Student: The target is a PaaI family thioesterase from Eubacteriales: MKRLNPAHTNALLDMINQAPYFRLLSMEMRELGLGHACLEVDLDKKHHNPFGTVHGGVIASVIDTVTFWAIYGDLEEDSGFTSLDCTVNNLGAINKGRLIAKGKRIKTGRSVCIAEAKVEDESGRLLAFGTSKQMVVRGIQTIDHAIQSLGNPPLPPKFIFEAD

The starting nanobody, numbered sequentially, is: QVQLQESGGGLVQAGGSLRLSCAASGTDIEDLNMGWYRQAPGKERELVAGIYRKTDIYYADSVKSRFTISRDNAKNTVYLQMNSLKPEDTAVYYCAAYMSKYSPRFYWGQGTQVTVSS

Here is the predicted structure of the unmutated complex.
Amino acid sequence: MKRLNPAHTNALLDMINQAPYFRLLSMEMRELGLGHACLEVDLDKKHHNPFGTVHGGVIASVIDTVTFWAIYGDLEEDSGFTSLDCTVNNLGAINKGRLIAKGKRIKTGRSVCIAEAKVEDESGRLLAFGTSKQMVVRGIQTIDHAIQSLGNPPLPPKFIFEAD
Amino acid sequence: QVQLQESGGGLVQAGGSLRLSCAASGTDIEDLNMGWYRQAPGKERELVAGIYRKTDIYYADSVKSRFTISRDNAKNTVYLQMNSLKPEDTAVYYCAAYMSKYSPRFYWGQGTQVTVSS
């Protein structure tokens, strides 16, 4: 029986979190599994718009990112994604503290996958929600490409096979 | 500064054993993702064994049941016990760790040579 390898997903979190855009926004992926992901941002002045609240672009980046990785576990090892859209609904303002984003798979089709995300503050107040659509592509935007781009050590295999 | 130093390599006959050590300085290794990698001449570096979070361990199929990875937090050291060594295990062995507080976030040791004679 093919299963998502926990050693792979744990190592993958480390690889994702070293990405330059993650460091730019102080994003930290905290969980990644089958059909879900959790991403956090410790807020700082660099995230502010001129009005002293968190820039809407930060929220959009968080939703785009967490929805992308929420469907990663559904892909075969030689497949990647390319983004088709990202929809963001801003519902509340925040100026400090931590963003907590949880992505959840809605549907994994043969060619198109859809995920949703909610963004909350530390008290559980809903700040935003959104969705994204991704197209499955073979041989493009794969984990091997990310390993090479980031100079990351090789990862454990994505799947492990166990007898039923 | 954070440094990883491997030791314990050497020349050994087939069927023998070696224990590699990876001592860390400049950071605690508790709960870090750490791994042993090897590179034979003319080949790419490959993952041999890894310890992820506290208890998730991976072994490459080629070393499963013969190699054991372990971590001693008190000594700030990760070990690779290599038993039943084969000539195919000949390589430079590297230790690597992920350290989220630092830049760069991945650190490599300088490597230790393991040579298994037939």

Tutor: Every structure and binding outcome here is computed, and none is measured.

Student: What does M99→G do in the binder's CDR3?

Tutor: It is predicted to be neutral, so the starting design remains the template. Methionine has no steady contact, and glycine only grazes target D14 and Q18. Other changes may cancel out: binder F106 gains contact with target L150, for instance, while binder R105 loses its salt bridge to target E28.

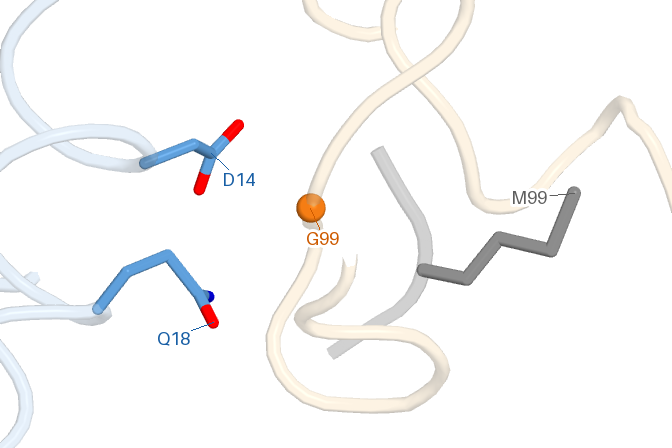
M99→G near target D14 and Q18, with the old side chain gray, the new one orange and target residues blue. These views use one predicted model apiece and draw its polar contacts as dashes; a bond that most other predictions lack is treated as absent in the text.

Student: What about Y52→F/Y98→R?

Tutor: Computed binding falls sharply, and the binder cannot be placed reliably. In the template, CDR2's Y52 lies against target A7, A11 and P156, and CDR3's Y98 against target D14. Arginine might seem a good partner for that aspartate, but this pair doesn't reveal which mutation does the harm.

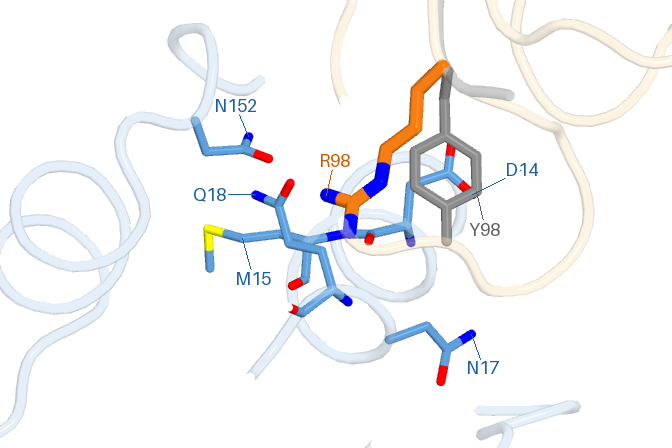
Y98→R, laid onto the template's pose, near target D14, M15 and Q18.

Student: And Y98→E alone?

Tutor: It is predicted to be strongly deleterious, with no dependable binding mode. Glutamate removes the ring resting on target D14 and may also repel that residue's negative charge.

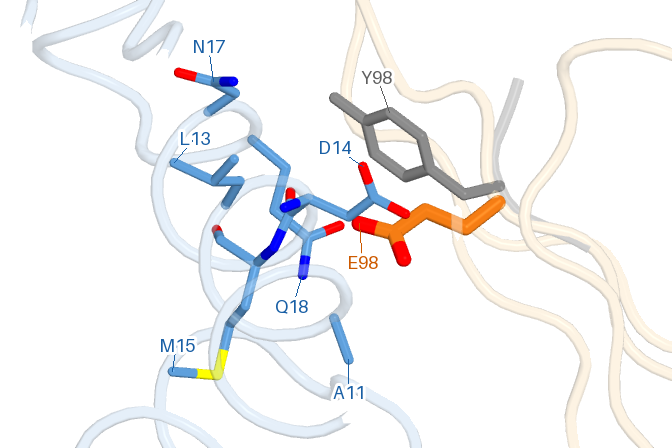
Y98→E, laid onto the template's pose, near target A11, D14 and M15.

Student: How does Y98→H/R105→Y fare?

Tutor: It is a poorer predicted binder. Histidine still touches target D14 and adds a hydrogen bond to its backbone. Tyrosine at 105 keeps arginine's contact with target Q18, but loses the contact with like-charged R23 and the salt bridge to E28. Either mutation could be responsible.

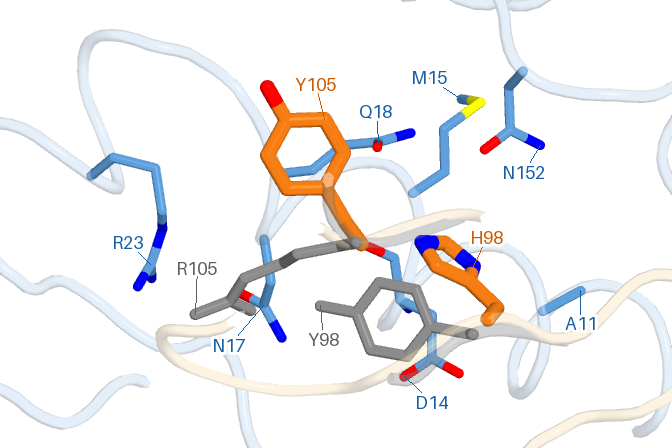
Y98→H/R105→Y with target D14, Q18 and R23.

Student: What happens with Y52→M/Y98→E?

Tutor: It is expected to reduce affinity severely, and no trustworthy pose emerges. Glutamate at 98 does that by itself, so we learn little about methionine replacing the ring at 52.

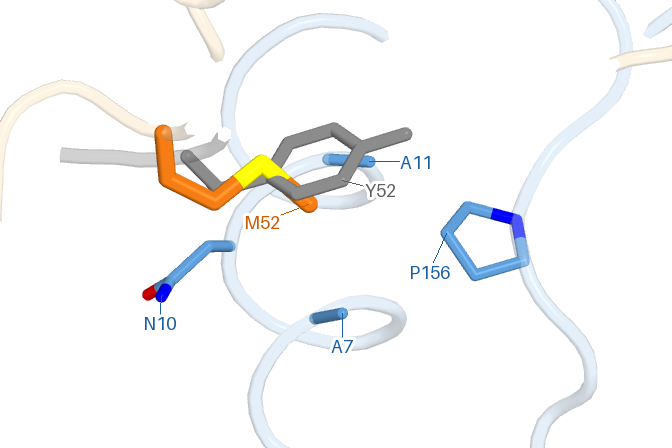
Y52→M, laid onto the template's pose, near target A7, A11 and P156.

Student: And Y52→W?

Tutor: Computed binding drops steeply, leaving the placement uncertain. Tyrosine sits between A7 and A11 on the target's helix and P156 in its C-terminal loop. Tryptophan's larger ring may not fit that space.

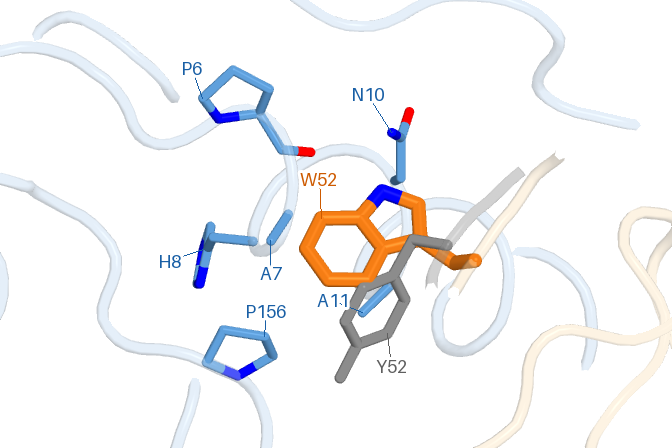
Y52→W, laid onto the template's pose, near target A7, A11 and P156.

Student: What does M99→G/F106→Y give?

Tutor: It is predicted to be beneficial and becomes the template. Phenylalanine at 106 touches target Q18, N152 and P153. Tyrosine keeps those contacts, extends to L150 and G151, and hydrogen-bonds to Q18. The backbone of binder G99 also bonds to Q18, and binder Y98 to the backbone of target A11. Since M99→G alone is neutral, the tyrosine probably matters, though it may need the glycine.

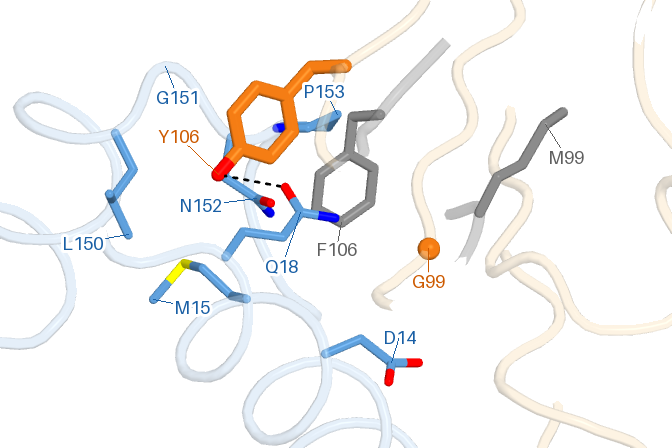
M99→G/F106→Y with target Q18, L150, G151, N152 and P153.

Student: What about Y98→M?

Tutor: It is expected to reduce affinity. Besides its bond to target A11, the template's tyrosine touches D14, M15, N152 and P153. Methionine retains only P153, which suggests that a flexible, nonpolar chain cannot bridge helix and loop as the tyrosine does.

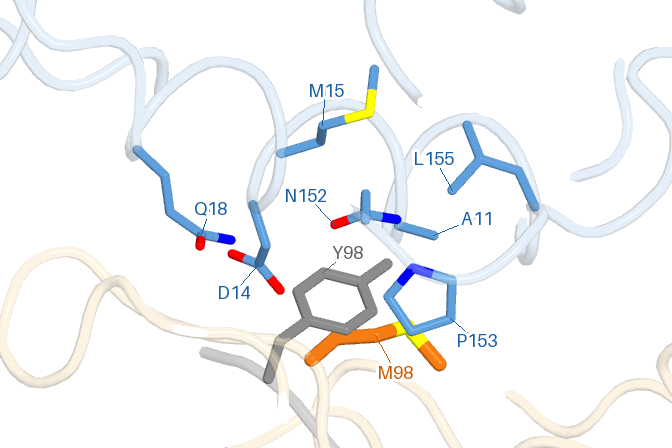
Y98→M with target A11, D14, M15, N152 and P153.

Student: And R53→V/P104→T?

Tutor: Computed binding goes down. CDR2's R53 rests against target N10 and forms a salt bridge with D14, whereas the short, uncharged valine hardly reaches either. Proline at 104 has no steady contact, and threonine just brushes target Q18. The lost salt bridge is a plausible cause, although replacing proline could also loosen CDR3.

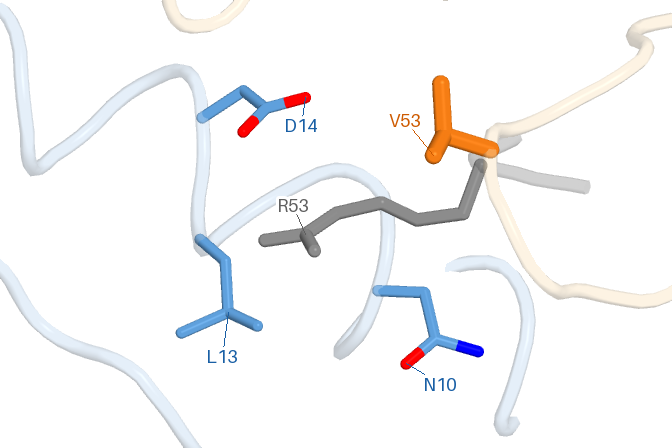
R53→V with target N10, L13 and D14.

Student: What does R105→G do?

Tutor: It is expected to enhance affinity, and it becomes the template. In the outgoing template, arginine has already lost its salt bridge and only skims target Q18. Glycine hydrogen-bonds to Q18 through its backbone, perhaps because its flexibility lets CDR3 settle closer. Binder Y98 also gains contact with target L155, and binder K101 with target E28.

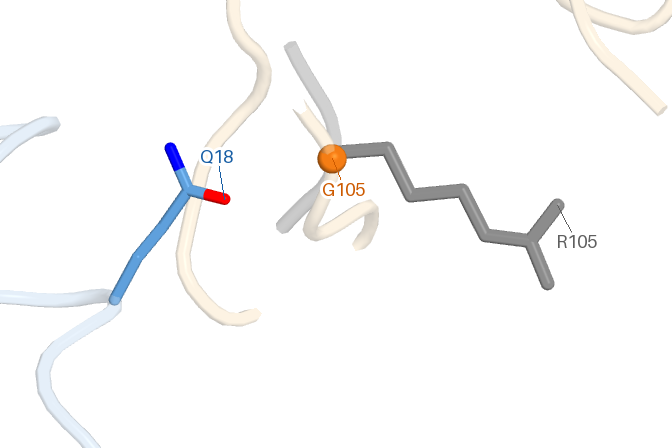
R105→G beside target Q18.

Student: How about I29→V/N33→S in CDR1?

Tutor: The pair is predicted to be deleterious. Neither residue at 29 steadily touches the target. Serine keeps asparagine's hydrogen bond to target D14 but not its packing there, and binder Y98 loses its bond to target A11 and its contact with M15. That points toward position 33, without isolating it.

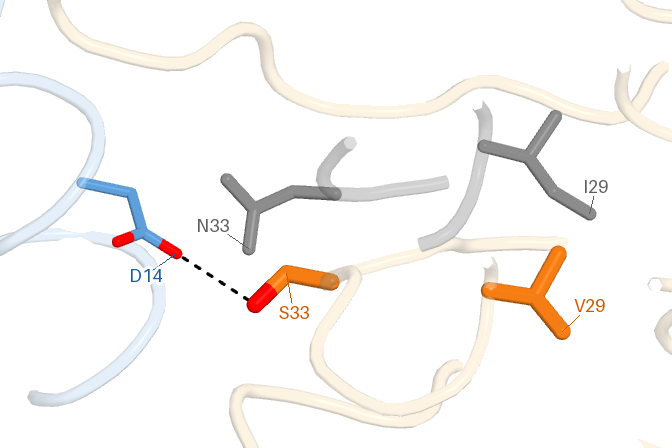
I29→V/N33→S, with target D14.

Student: And Y98→W/G99→P?

Tutor: This makes a poorer predicted binder. Tryptophan preserves the bond to target A11 and most of tyrosine's contacts, though not M15. Proline has no backbone NH and restricts the loop, and glycine's hydrogen bond to target Q18 disappears. Either change might explain the decline.

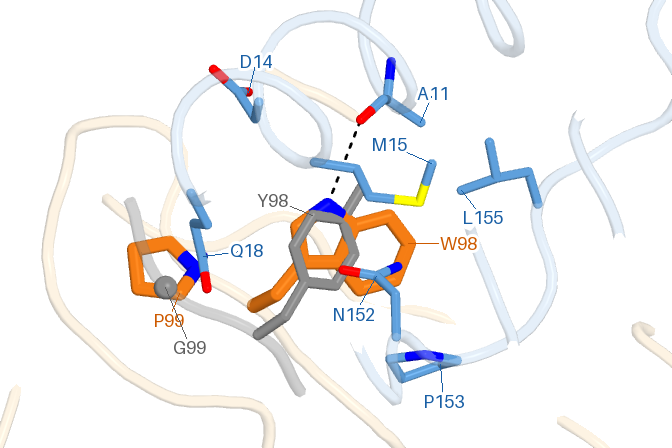
Y98→W/G99→P with target A11, D14, M15 and Q18.

Student: What comes of G99→P/Y106→L?

Tutor: Computed binding goes down a long way, with no credible pose. In the template, both positions engage target Q18, and Y106 also covers L150, G151 and N152. Stiffening the loop while removing that ring may undo this whole patch.

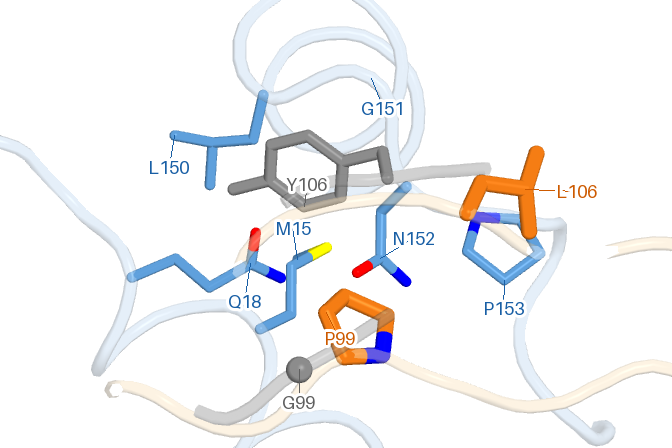
G99→P/Y106→L with target Q18, L150, G151 and N152.

Student: What about I29→V/D56→T?

Tutor: It is a better predicted binder, and both mutations enter the template. In CDR2, threonine keeps aspartate's hydrogen bond and packing with target N10 and adds contact with A7, which plausibly suits its methyl group. Position 29 still makes no steady contact, so threonine is the likelier contributor, though it is never tested alone.

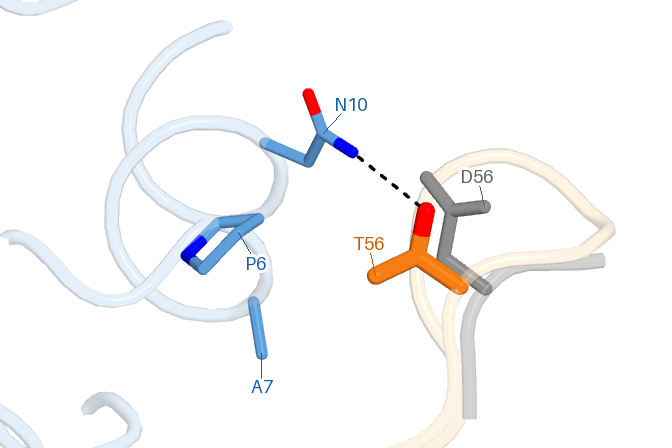
D56→T with target P6, A7 and N10.

Student: And Y58→I/Y98→V?

Tutor: It is predicted to be highly deleterious, and the binder finds no reliable position. CDR2's Y58 lies against target A7, P156 and P157, while Y98 spans helix and loop. Smaller, branched side chains probably cover these surfaces poorly, but their effects can't be separated.

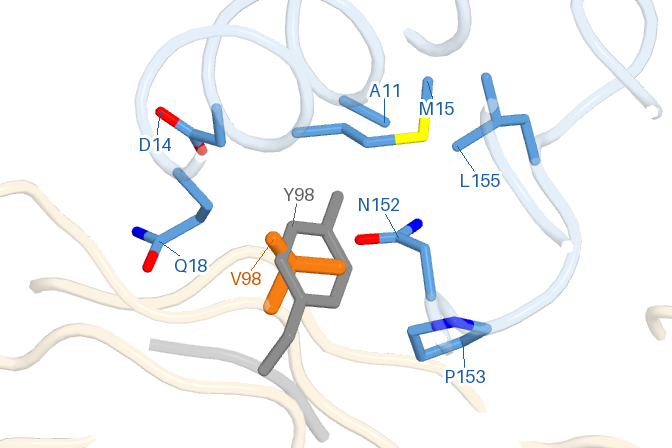
Y98→V, laid onto the template's pose, near target A11, D14, M15 and P153.

Student: Which design is best overall?

Tutor: The one carrying I29→V/D56→T/M99→G/R105→G/F106→Y. It is a far better predicted binder than the start, with a confidently modelled interface.

Its sequence is: QVQLQESGGGLVQAGGSLRLSCAASGTDVEDLNMGWYRQAPGKERELVAGIYRKTTIYYADSVKSRFTISRDNAKNTVYLQMNSLKPEDTAVYYCAAYGSKYSPGYYWGQGTQVTVSS

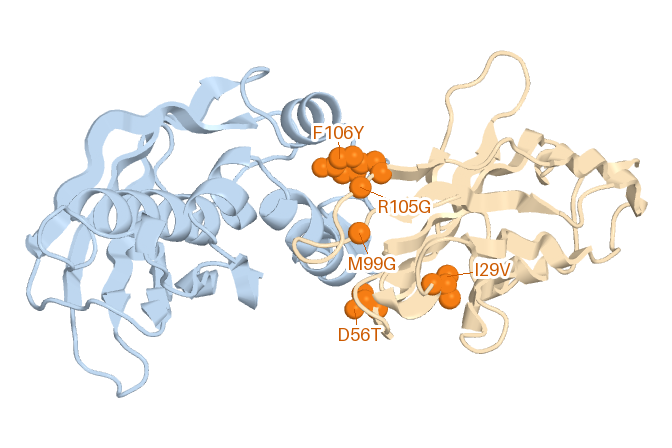
The final complex, with the target pale blue, the binder pale orange and side chains that differ from the start as orange spheres.

Student: So what does this target want from a binder?

Tutor: The predictions favor gripping both its helix from A7 to Q18 and its stretch from L150 to P157. Tyrosines at binder positions 52, 58, 98 and 106 span the two, and every variant replacing one fares worse, though often alongside another mutation. Framework Y37, L47 and W108 cover the target's prolines, but their importance is untested.

Along the helix, the predictions favor polar partners: binder T56 for target N10, binder N33 and R53 for target D14, and glycine backbones at 99 and 105 for target Q18. Binder K101 and Y102 also engage target E28.

The clearest things to avoid are tryptophan at 52 and glutamate or methionine at 98. Proline at 99 and shorter side chains at 33 or 53 also look unfavorable, on the weaker evidence of paired mutations.